Side-chain recognition between a minibinder and a STAS/SEC14 domain

The target is a STAS/SEC14 domain-containing protein from Cytophagales, possibly one domain of it: MENSIIYQDSHVEIHFEDNQKYLRCHWHGTVLTEEALSAYKTGLKFMRKNKVLMWIDDFQKINLPPEETLMYIEHMWYPDAEEYGIKKHAFLVKEMGFETSVFEDAVLMANKKTKIKVKFFTEIEKVEKWLNVIED

The starting binder is an 84-residue miniprotein: MREKILSKTKDPKMKRAIKSFFYMIDFWRIDKREGGINSEDFKKAEKRLFDKFYSLIDEFGEENTKDVTEFFIKVLKEVYEESQ

The predicted pose of the binder on its target:
């Protein structure tokens, strides 16, 4: 079973898994905020035309995103993503720890106005398992 | 000017709200550069920017947000004069 690549540049690849209806954003290298916005905007355009239930930010190969990117997600991306049908936002990270916990608190604050469920993982298999969990 | 406004703001909640507003200005200007003032992206970003501006005034009061208001007026003039 082959994933579709819907966007690719030198910093990110976005894969669509049509069977499970998720987008997985593979981040690599050093990413400027404007480059991140291009990826998130492309994802929104895709969500508008295709059924997508989950967005996965794969940060296993780069550091957690800066504050400016999170501000974009909060004010520009989350409202549209929810409107277009996103139910879950998964963060796939290198490790769980204090830095990840601080970032998770910031994401929960950013997401206070939507019903999108957010969760952090270190393994893609657990993300795919979580996709099938029904949450209120 | 942004740095001066932020340094004068002692309330952490207000400082975060103002910083968010400043980033939203940047996102709005990026949308102008990419698609122009008639683009769907620009119009949506502008609406959200104004909503944020008015929420700052509602939450923190007109006097406390005076410097932000003066800054925003300057930005609006700059952006729309560039489009003329």

The site is a helical surface of the target. Its L37, M71, Y72, H75 and M76 offer nonpolar and aromatic contact, among acidic E34, E67, E68 and D80 and basic K41 and R48. The binder meets it with helices 2 and 3. Every structure here, and every gain, loss or tie, is computed rather than measured.

1. The first candidate is S20R+F27T, both in helix 2. Binder S20 rests against target H75, and F27 against target L37, E68, M71, Y72 and M76. It scores far below the starting design, which remains the running best. No reliable pose emerges. Threonine probably cannot fill the ring's space, though the long arginine may also contribute.

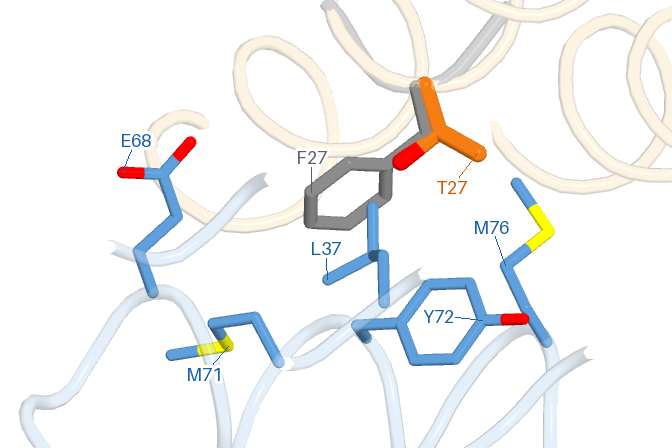
F27T laid onto the earlier pose beside target L37, E68, M71, Y72 and M76, with the old side chain gray, the new one orange and target residues blue. These views use one predicted model apiece and draw its polar contacts as dashes; a bond that most other predictions lack is treated as absent in the text.

2. R16K+F27K changes the same ring and a helix 2 arginine that grazes target M71 and E74. The pair falls far below the running best, again without a dependable pose. A charge in the largely nonpolar hollow around F27 is the likelier culprit, but is not tested alone.

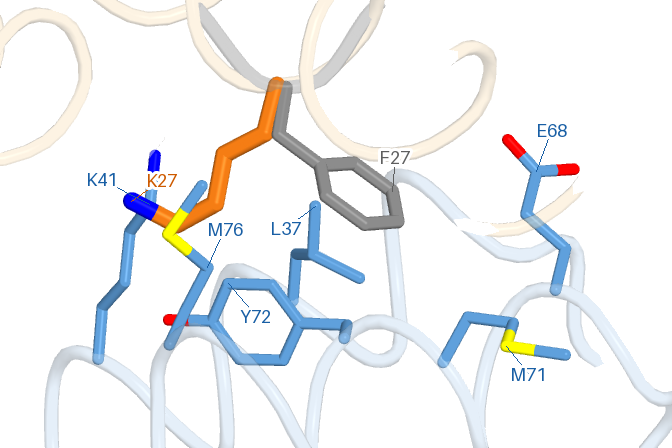
F27K laid onto the earlier pose, with target L37, K41, E68, M71, Y72 and M76.

3. F27Y adds only a hydroxyl to that ring. It scores far below the running best, and the binder's placement is uncertain. The hollow appears to want phenylalanine's size and a nonpolar tip.

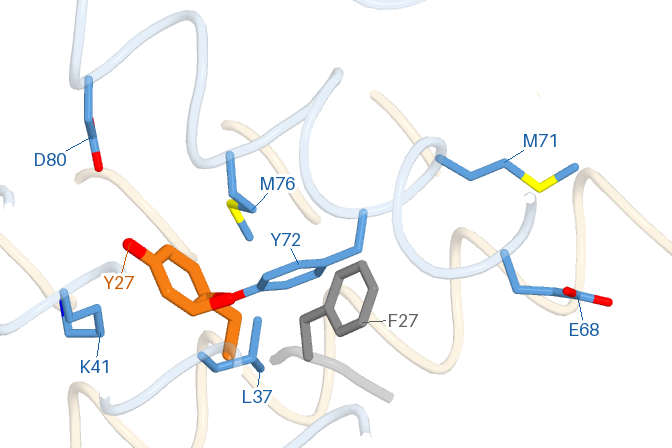
F27Y with target L37, K41, E68, M71, Y72, M76 and D80.

4. R16Y+M24F replaces binder R16, at the margin, and M24, which leans on target H75 from helix 2. The candidate scores below the running best. Y16 skims target E67 and M71, F24 reaches both H75 and M76, and binder D41 pairs with target R48. These added contacts do not explain the decline.

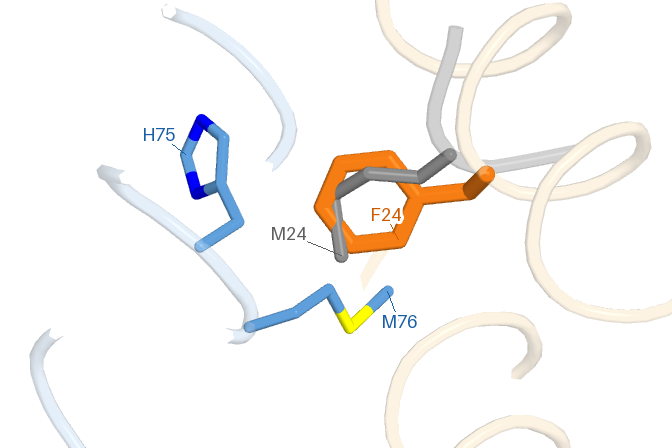
M24F with target H75 and M76.

5. E40W substitutes a helix 3 glutamate that forms a salt bridge with target R48. It lands below the running best. Tryptophan hardly meets the arginine, so its bulk apparently does not repay the lost charge pair.

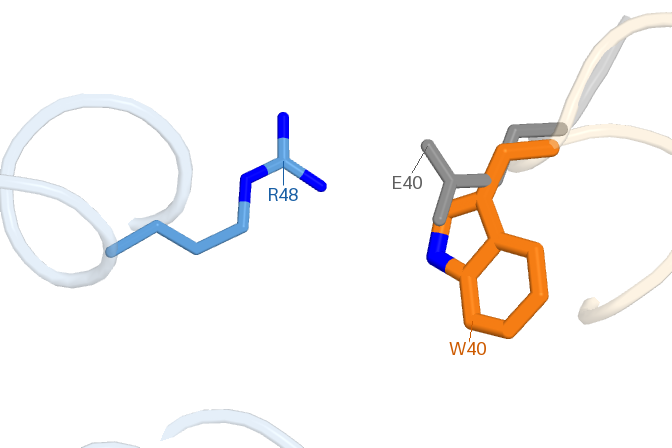
E40W with target R48.

6. K52I alters a helix 3 lysine lying against target H75. The score is below the running best. Isoleucine keeps that contact and binder A45 meets target M76, but F27 loses target E68 and M71. A shift around the central ring may outweigh the easing of repulsion between binder D26 and target E68.

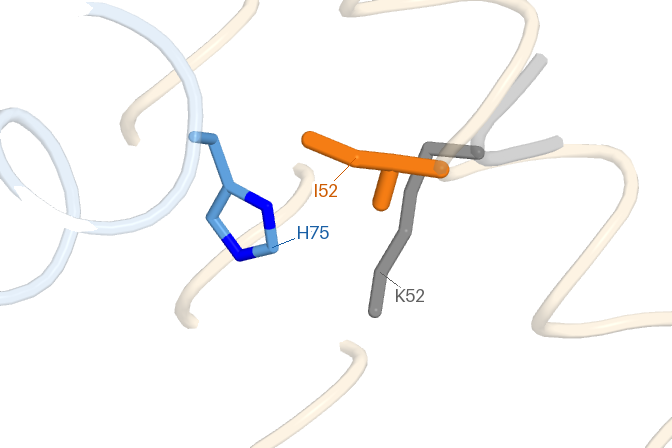
K52I with target H75.

7. F21L changes a helix 2 residue with no lasting target contact. It scores above the running best and is carried forward. Leucine does not touch the target either, but binder Y23 gains a hydrogen bond to target E67. The benefit is presumably indirect, perhaps through how helix 2 settles.

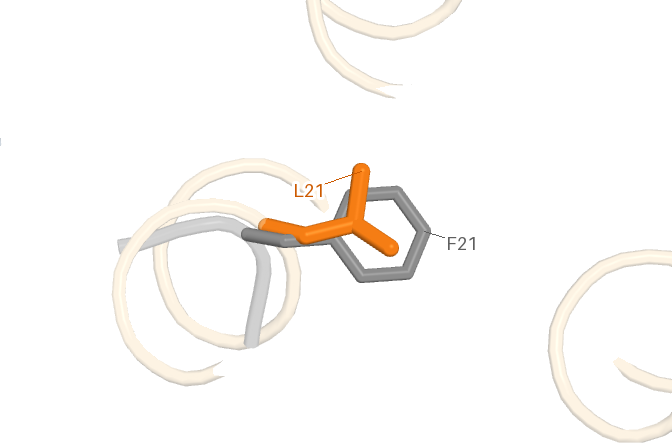
F21L, with no target residue near enough to draw.

8. Y23F removes the hydroxyl from a helix 2 tyrosine that hydrogen-bonds to target E67 and lies against E67, E68 and M71. The candidate drops far below the running best. F23 retains only E68 and M71, and binder F27 loses those same two residues, although K52 gains target H75. The hydroxyl may help seat the helix in this design.

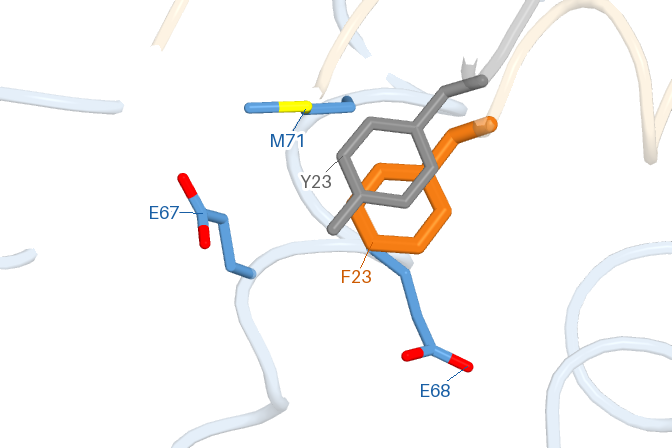
Y23F with target E67, E68 and M71.

9. K15R+D26N changes two helix 2 residues: K15 has no steady target partner, and D26 sits near the like charge of target E68. Scoring above the running best, the pair takes its place. R15 remains unengaged, while N26 lightly touches E68. Relief of repulsion is a plausible reason, though neither substitution is isolated.

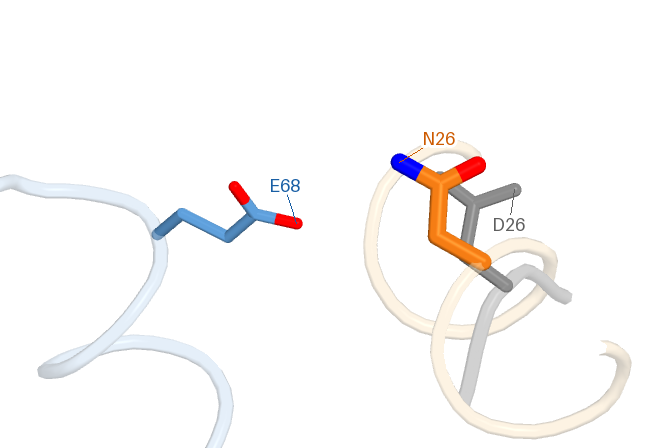
D26N with target E68.

10. R33E+E40M alters two salt bridges, from binder R33 in helix 2 to target E34 and from binder E40 to target R48. It comes in below the running best. E33 finds no partner, M40 lies along target R48, and binder D41 pairs with that arginine. These replacements seem not to compensate for the original bridges.

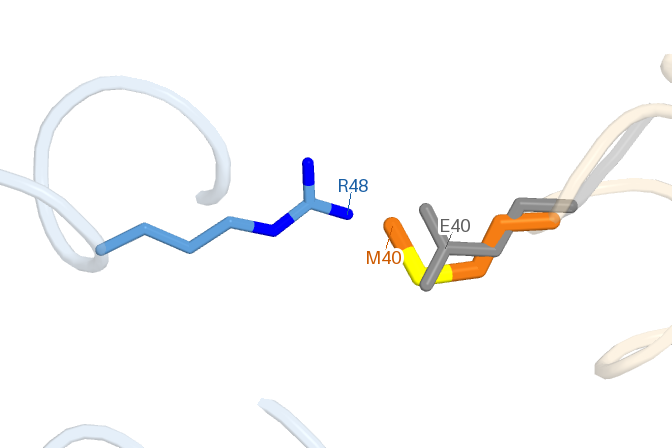
E40M with target R48.

11. R48Y+N64K changes binder N64, in helix 4 and out of contact, and binder R48 in helix 3. This arginine bridges to target D80, hydrogen-bonds to the M76 backbone and rests on M76 and P79. The candidate scores about level with the running best and is not kept. Y48 covers target M76, P79 and D80 and hydrogen-bonds to D80, while K64 touches nothing. Elsewhere, binder D41 pairs with target K45, but Y23 loses target E67. Tyrosine's reach and polar tip may stand in for much of arginine's role.

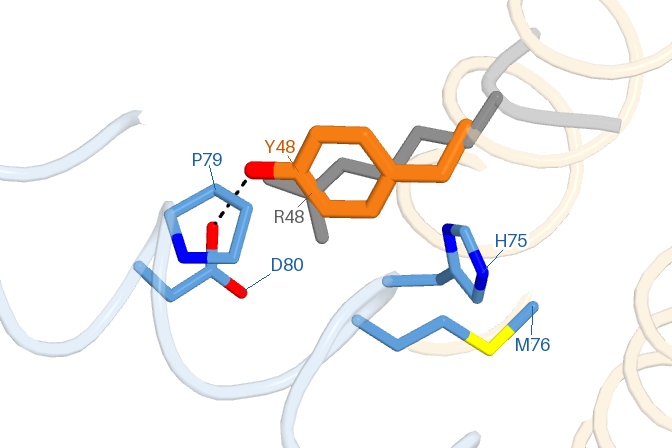
Binder R48Y with target H75, M76, P79 and D80.

12. N26D+R48V restores the acid where binder N26 grazes target E68, and shortens the arginine that reaches target D80. The result is far below the running best. Repulsion with E68 returns, V48 contacts only target H75 and M76, and binder S20 loses H75. Both the like charges and the missing link to D80 probably count.

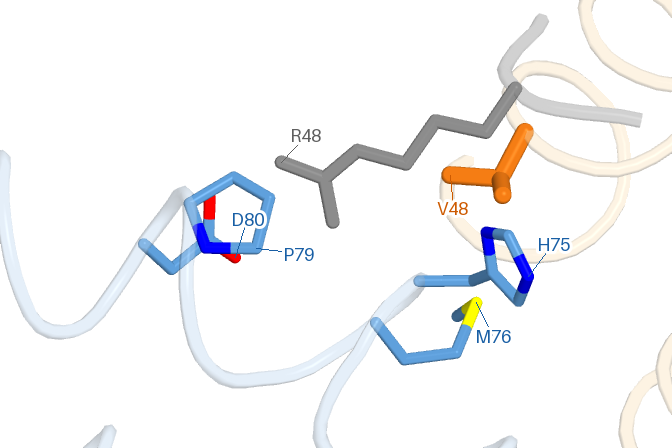
Binder R48V with target H75, M76, P79 and D80.

13. R33K+E34R changes helix 2 neighbours: binder R33 pairs with target E34, and binder E34 with target K41. It scores far below the running best. K33 is unpaired, while R34 takes over target E34 and hydrogen-bonds to S38. Binder K44 gains a bridge to target E83, but Y23 loses its bond to E67. The rearranged charge network evidently fits less well, for reasons the contacts leave unclear.

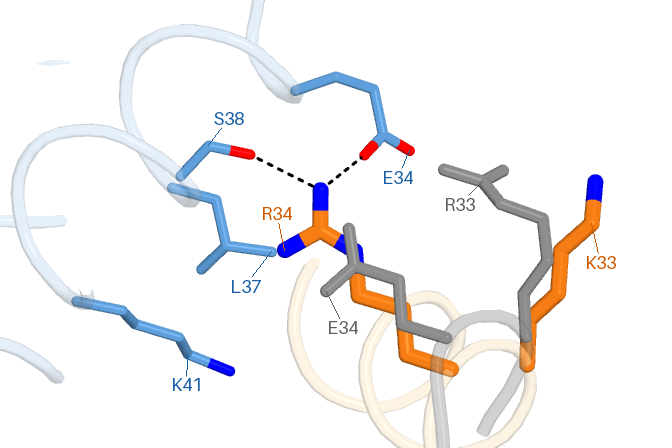
Binder E34R and R33K with target E34, L37, S38 and K41.

14. I30F+Y80R substitutes binder I30, which meets target E34 from helix 2, and Y80, a helix 4 residue without steady target contact. The pair scores above the running best and is retained. F30 spreads over target E34, L37 and K41, while R80 stays clear. Binder N26 now hydrogen-bonds to target E68, and D41 replaces binder E34 as a partner of target K41. Broader packing by the ring is a likely reason, although Y80R may contribute.

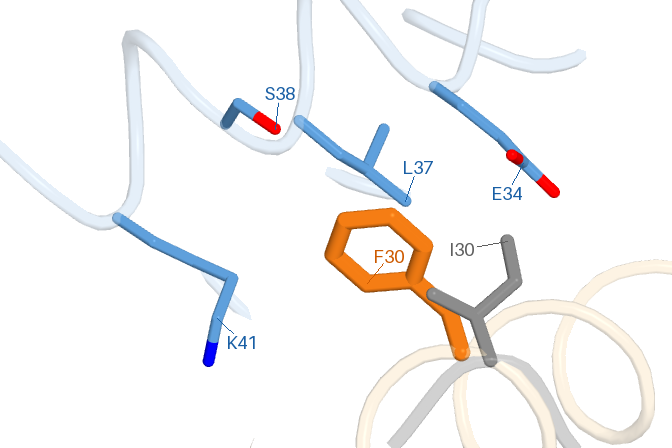
I30F with target E34, L37, S38 and K41.

15. D31K+A45S changes a helix 2 aspartate bridged to target K41 and a helix 3 alanine just touching target M76. It finishes far below the running best. S45 contacts M76, but K31 only brushes target K41 and Y72. Binder E34 regains target K41, while N26 loses its bond to target E68, F30 its contact with K41, and E40 its bridge to R48. Placing lysine beside lysine plausibly unsettles this edge.

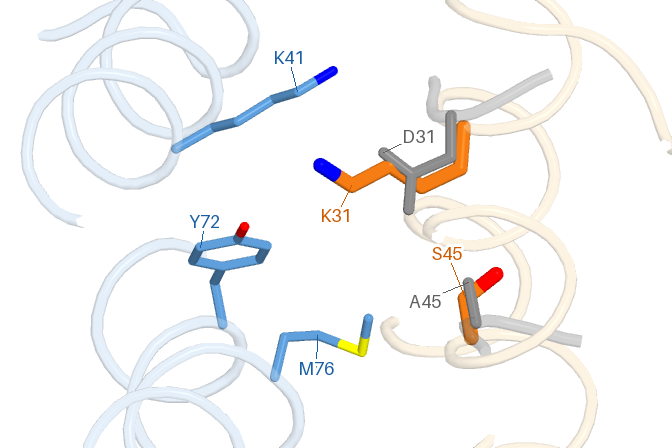
D31K and A45S with target K41, Y72 and M76.

16. Y23F+K52Y changes the tyrosine bonded to target E67 and the lysine now only grazing target H75. The candidate scores below the running best. F23 keeps its packing on target E67, E68 and M71 without the hydrogen bond, and Y52 rests on H75. Either substitution could account for the loss.

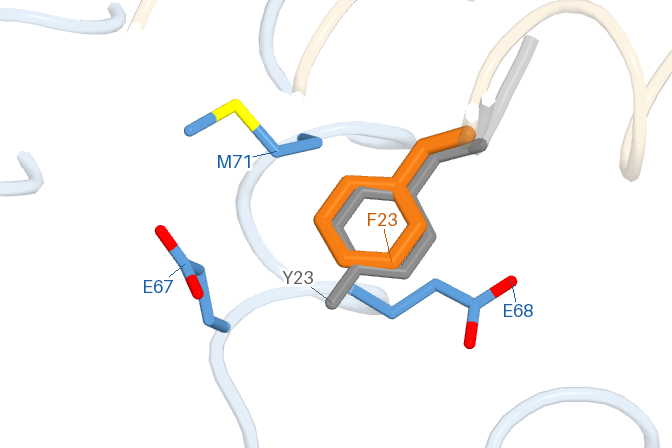
Y23F with target E67, E68 and M71.

17. Y23F+V75G pairs the same hydroxyl removal with a change to binder V75, in helix 4 and out of contact. It roughly ties with the running best, which stands. F23 again covers target E67, E68 and M71, and G75 has no partner. The hydroxyl's value seems to depend on context: it may matter less when the surrounding packing holds, though an offsetting effect of V75G is possible.

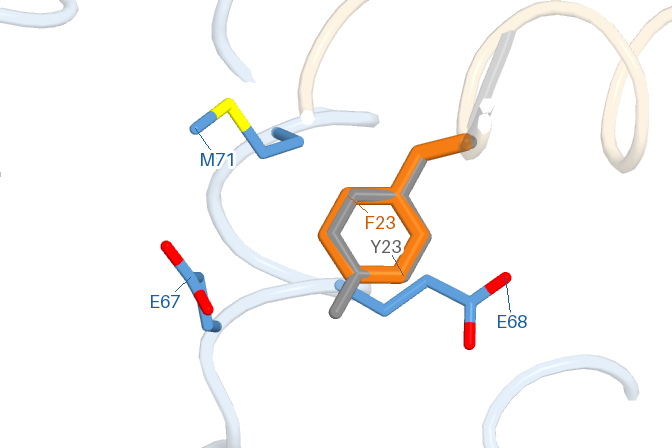
Y23F beside target E67, E68 and M71.

The overall best is candidate 14, carrying K15R+F21L+D26N+I30F+Y80R. It scores far above the start and has a confidently predicted interface: MREKILSKTKDPKMRRAIKSLFYMINFWRFDKREGGINSEDFKKAEKRLFDKFYSLIDEFGEENTKDVTEFFIKVLKEVREESQ

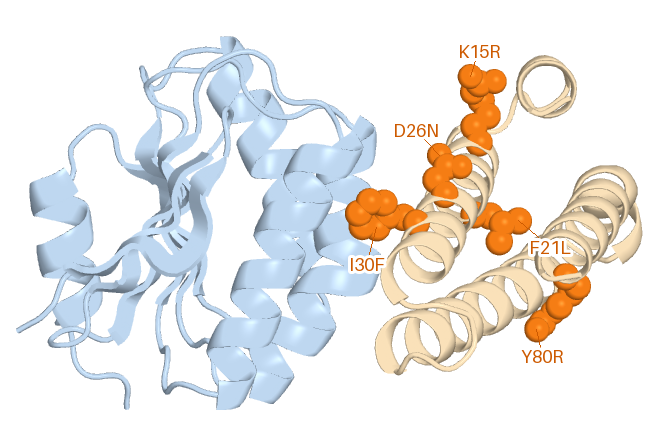
The final complex, with the target pale blue, the binder pale orange and side chains that differ from the start as orange spheres.

The predictions favor a binder built around phenylalanine at 27, against target L37, M71, Y72 and M76. Even tyrosine is poorly tolerated there, and candidates with threonine or lysine fare badly too. Aromatic rings flank it at 23 and 30, with tyrosine the safer choice at 23 for its bond to target E67. Binder S20 and M24 cover target H75, and the best design has neutral asparagine at 26, facing target E68. Leucine at 21 helps without touching the target.

Around this centre, the predictions favor complementary charges: binder R16, K19 and R33 opposite target E74, E67 and E34; binder D31 and D41 opposite target K41; and binder E40 opposite target R48. Target D80 is met by binder K44 and a long, polar-tipped residue at 48, arginine or possibly tyrosine. They disfavor like charges at 26 or 31, a short side chain at 48, isoleucine at 52, and trading the salt bridge at 40 for nonpolar bulk.